# A nanobody at the surface of a DNA polymerase

Our starting design was a 126-residue nanobody, set against a DNA-directed DNA polymerase from jawed vertebrates.

The target: MPFLLYMTDFSHVELRILAHFTSDPELLKLFQEPELPDVFSTLACQWKGISVDQVKSADREQAKRIVYAVVYGAGCERLSECLGISAGQASQFIESFLQKYKEVRTFTQRTIQQCHQQGYSVSLMGRKRPLPHINSYDYTSRNQAERQAVNFVVQGSAADICKMAMIKIFTCVASSSSLTARLVAQIHDELLFEVEDTQIQELAGLVKTTMESLQSMEALGVQLKVPLKVSLTHGKSWSSMKAL

The starting nanobody: QVQLVETGGGLVQPGGSLRLSCTASGFTIDDGRSRWVRQAPGKGLEWLSGIRGLAGRTFYADSVKGRFTISRDNAKNTLYLQMNSLQPDDTAVYFCAAVDGRGESSGNVVINKDYWGQGTQVTVSS

Every structure and binding effect you will meet here was computed rather than measured. Numbering runs sequentially along each chain, without an antibody scheme.

Picture the binder's CDR3 lying along a target strand, making backbone hydrogen bonds to V230, L232 and H234. Nearby, binder R33 and R52 formed salt bridges at the target's acidic patch, D189 and E190, while binder L54 and A55 leaned on the target helix carrying Y68 and Y72.

## The strand edge and the helix

The first variant combined R52S in CDR2 with D114F in CDR3. Compared with its parent, meaning the best design so far, it showed a predicted gain in affinity. Binder F114 kept the backbone bond to target H234 and spread its packing from T233 to L4, H234 and G235, a surface that plausibly suited a ring better than a charge. Binder S52 lost both salt bridges, although R33 picked up target D189. Neither substitution was tested alone, and both were carried forward.

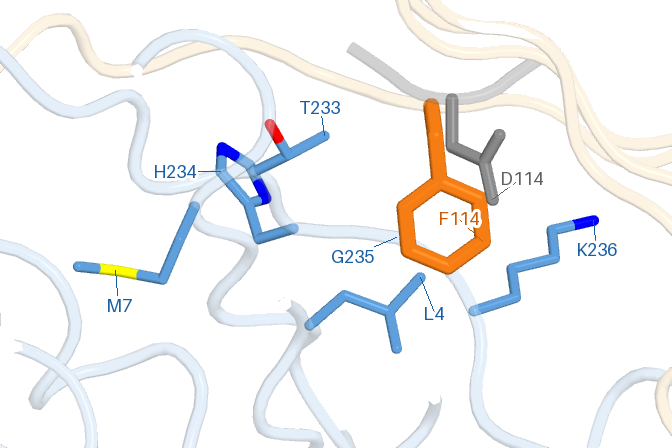
D114F beside target L4, T233, H234 and G235, with the old side chain gray, the new one orange and target residues blue. The close-ups each come from a single predicted structure, whose polar contacts are dashed; the text follows the consensus of the predictions, so the two can differ.

Introduced into CDR3, V99I and V110G left the predicted affinity severely compromised. In the parent, V99 rested on target T233, while V110 touched target K229 and paired with the backbone of V230 and L232. The variant could not be placed reliably, so we have no new contacts to read. Glycine may have loosened the pairing, but the parent stayed either way.

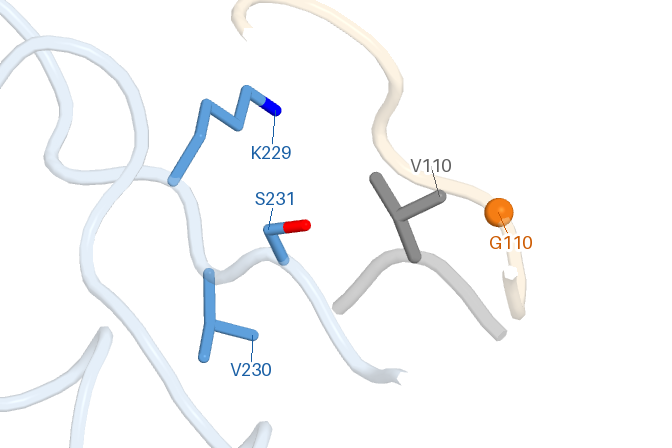
V110G with target K229, V230 and S231.

Next came L54P in CDR2, and computed affinity improved. In the parent's model, leucine touched only target F40, whereas proline also reached K64 and Y68. Its compact, rigid ring may have settled the loop against the helix. This became the parent.

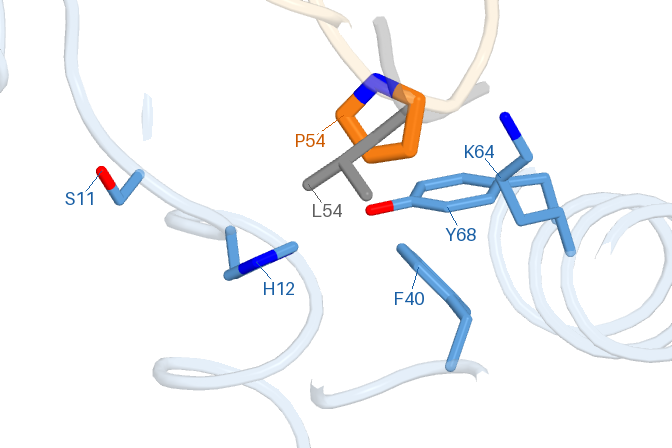
L54P among target F40, K64 and Y68.

## Along CDR3

After S105T, I111L and F114W, the modelled interface was plausibly less stable. Binder 105 lost its hydrogen bond to target K229, and binder 111 moved from target A204 to Y6, I200, L232 and H234. Tryptophan kept most of phenylalanine's packing, but binder W116 lost its bond to the backbone of target K236. We cannot separate these effects, and none of the substitutions was kept.

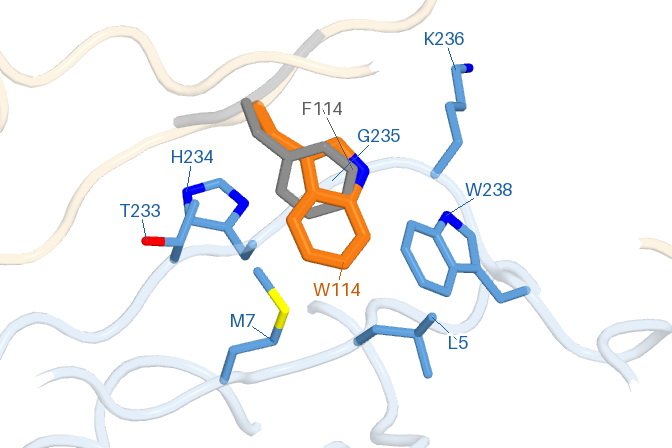
F114W near target L5, M7, T233 and G235.

Predicted binding with G107D worsened, so glycine stayed. Glycine had grazed target K208 and K229, and aspartate merely brushed P227, L228 and K229. Those contacts explain little; perhaps the turn needed glycine's backbone freedom.

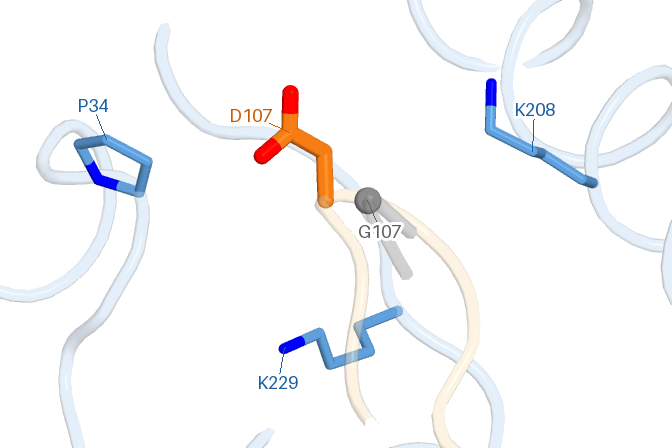
G107D with target K208 and K229.

With S106H on the binder, expected affinity roughly matched the parent's. Serine skimmed target K208, and histidine skimmed Q201 as well, as you might expect at the rim of an interface. Elsewhere, binder A55 lost contact with target Y72. The parent was retained.

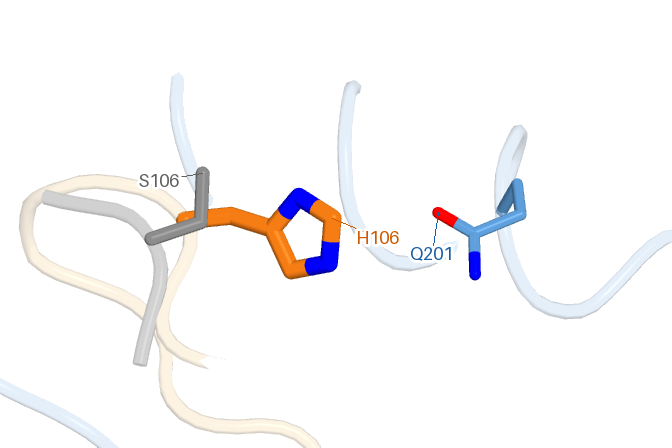
S106H beside target Q201.

Compared with the parent, the binder carrying N112T showed essentially no change in predicted affinity. Threonine traded packing on target T233 for a hydrogen bond to it. The backbone bonds to target L232 and H234 survived, which may be why little changed. It was not adopted.

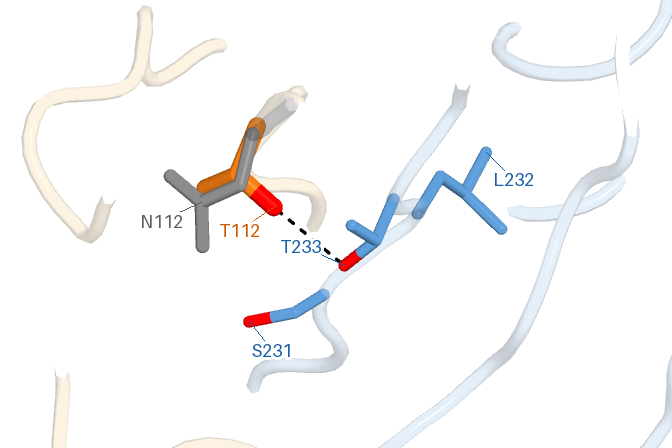
N112T along target S231, L232 and T233.

## The acidic patch and the paired strand

Together, R33F in CDR1, F59V in CDR2 and F114Y gave a computed affinity that was badly compromised. Binder F33 could not replace arginine's salt bridges to target D189 and E190, or its bond to the I187 backbone. Binder V59 still touched target H188, while Y114 lost target L5 and M7 but bonded to the K236 backbone. The missing charge was a likely cause, though not an isolated one. The variant was dropped.

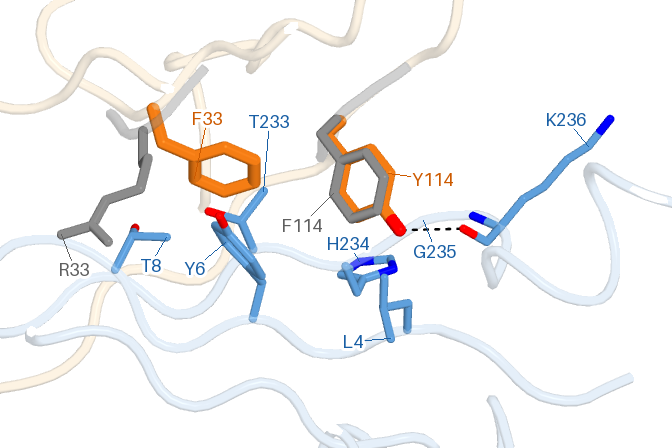
F114Y and R33F with target Y6, T8, T233 and K236.

Then came S106H, N108A and N112K, all in CDR3. Predicted affinity improved. Binder A108 gave up a hydrogen bond to the backbone of target L228 but stayed paired with V230. Binder K112 kept asparagine's contacts and added packing and a hydrogen bond to target S231. Lysine's reach is a tempting explanation, and S106H alone had been neutral, but we cannot assign the credit. All three entered the parent.

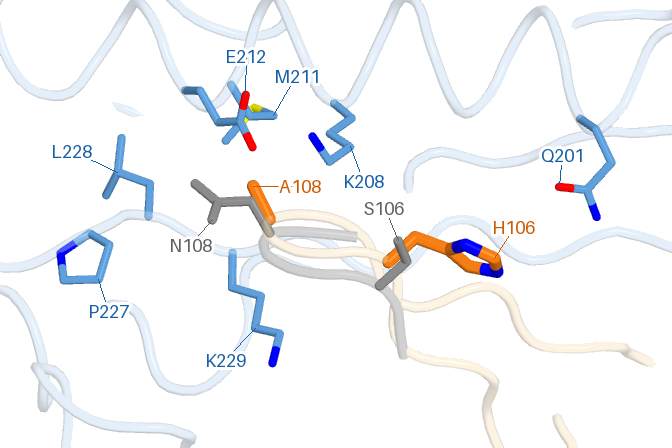
N108A and S106H near target Q201, K208, M211 and L228.

Following R33Y, V110E and F114L, the interface was predicted to be less stable. Binder Y33 lay against target I187 and E190 without salt bridges. Binder E110 kept its backbone pairing but lost the packing on target K229, and the packing of binder L114 shrank to target T233 alone. Any of these losses could have mattered, and the parent stood.

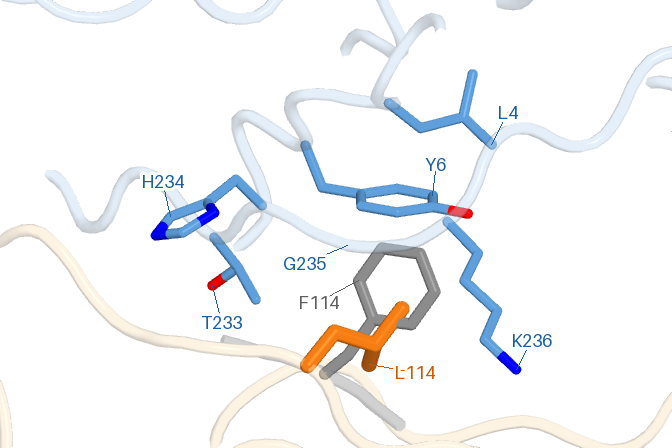
F114L with target L4, Y6, T233 and H234.

## CDR1 and the CDR3 side chains

With D31K in CDR1, plus V109I and F114L, modelled binding worsened sharply. Binder D31 had formed a salt bridge with target K64; lysine instead put a positive charge near target R60. Binder I109 added target A204 to valine's contacts, while L114 kept only its backbone bond. Repulsion and lost packing probably outweighed the addition, and nothing was carried forward.

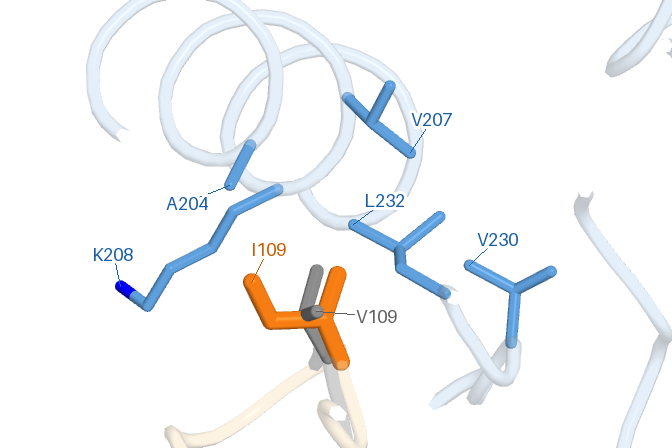
V109I among target A204, V207, K208 and L232.

For the variant with D31R, R33Y and S105I, expected affinity fell far below the parent's. Binder R31 faced like charges on target R60 and K64. Binder Y33 lacked arginine's salt bridges, and neighbouring R35 lost its own to target E190. Binder 105 only grazed target K229, before and after. Mismatched charge seemed the likeliest explanation, and this variant was set aside.

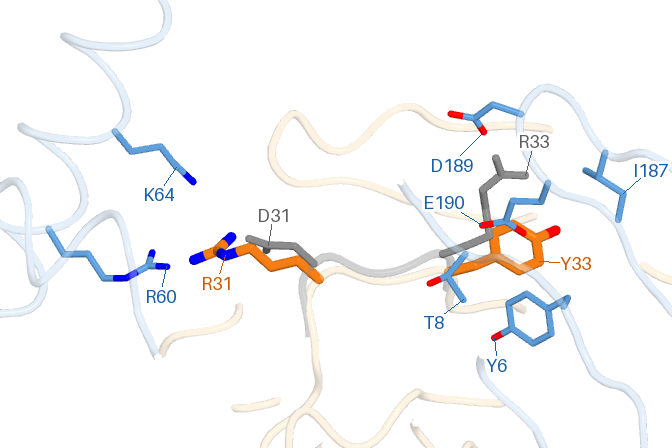
R33Y and D31R with target R60, K64, D189 and E190.

Against the parent, the binder carrying D31E and F114V showed a predicted loss of affinity. Glutamate preserved the negative charge and bridged to target R60 and K64. Valine, however, no longer packed against target L4, T233 or G235, and binder W116 lost its bond to target K236. That pointed to the missing ring, without proving it. Neither substitution was kept.

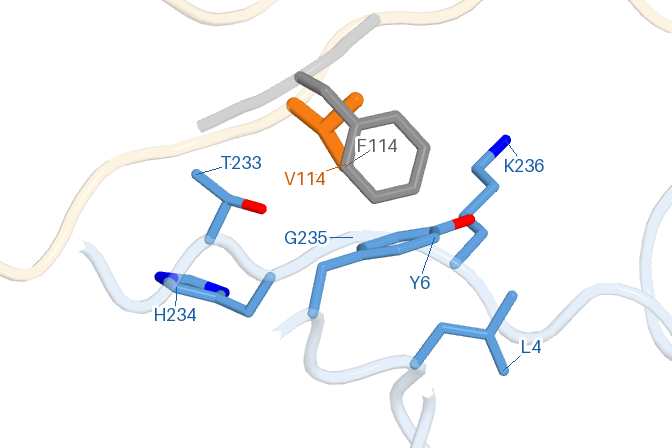
F114V near target L4, Y6, T233 and G235.

Introduced together, A108G and K112I greatly compromised the computed affinity. Both positions kept their backbone bonds, but isoleucine lost lysine's packing and hydrogen bond with target S231. Asparagine and threonine had lacked those contacts too, so extra flexibility from glycine may have contributed. The parent remained.

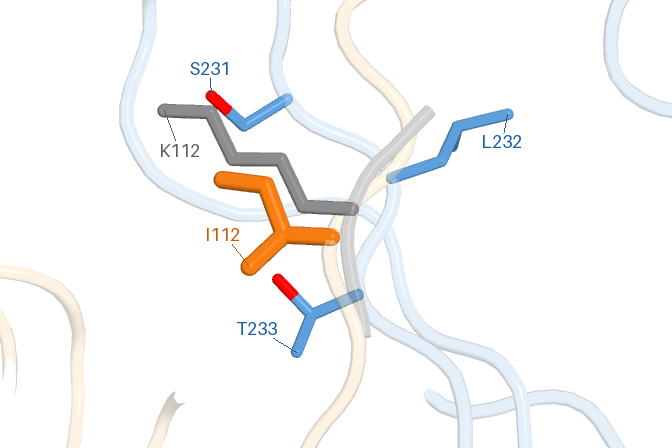
K112I along target S231, L232 and T233.

## What this target asked of a binder

The best design carried R52S, L54P, S106H, N108A, N112K and D114F. It was predicted to bind far better than the start, with moderate confidence in its modelled interface.

Its sequence: QVQLVETGGGLVQPGGSLRLSCTASGFTIDDGRSRWVRQAPGKGLEWLSGISGPAGRTFYADSVKGRFTISRDNAKNTLYLQMNSLQPDDTAVYFCAAVDGRGESHGAVVIKKFYWGQGTQVTVSS

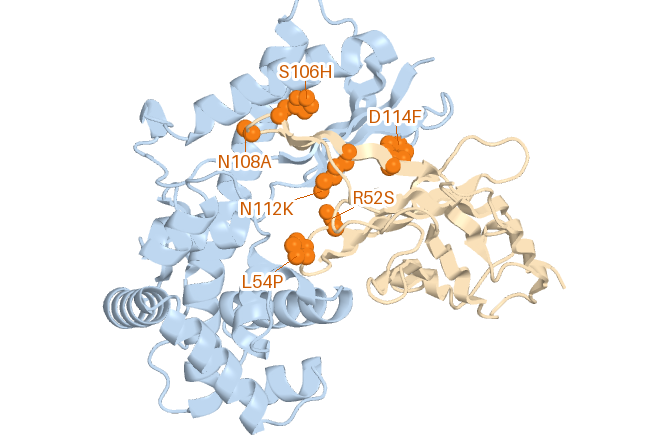
The whole final complex, with the target pale blue, the binder pale orange and side chains that differ from the start as orange spheres.

So what should you take away? The predictions favored a CDR3 whose backbone at 108, 110, 112 and 114 paired with the target strand from V230 to H234. On the binder, they favored valines at 109 and 110, alanine at 108 together with lysine at 112, and phenylalanine at 114. They also favored a compact proline at 54 against the helix, an acid at 31 facing target K64, and arginine at 33 facing target D189 and E190.

They argued against aspartate at binder 107 and, always in combined substitutions, against positive charge at 31, aromatics at 33, glycine at 108 or 110, and the replacements tried for F114. In short, the favored binder kept the strand paired, covered its end with a ring, and met each charged patch with the opposite charge.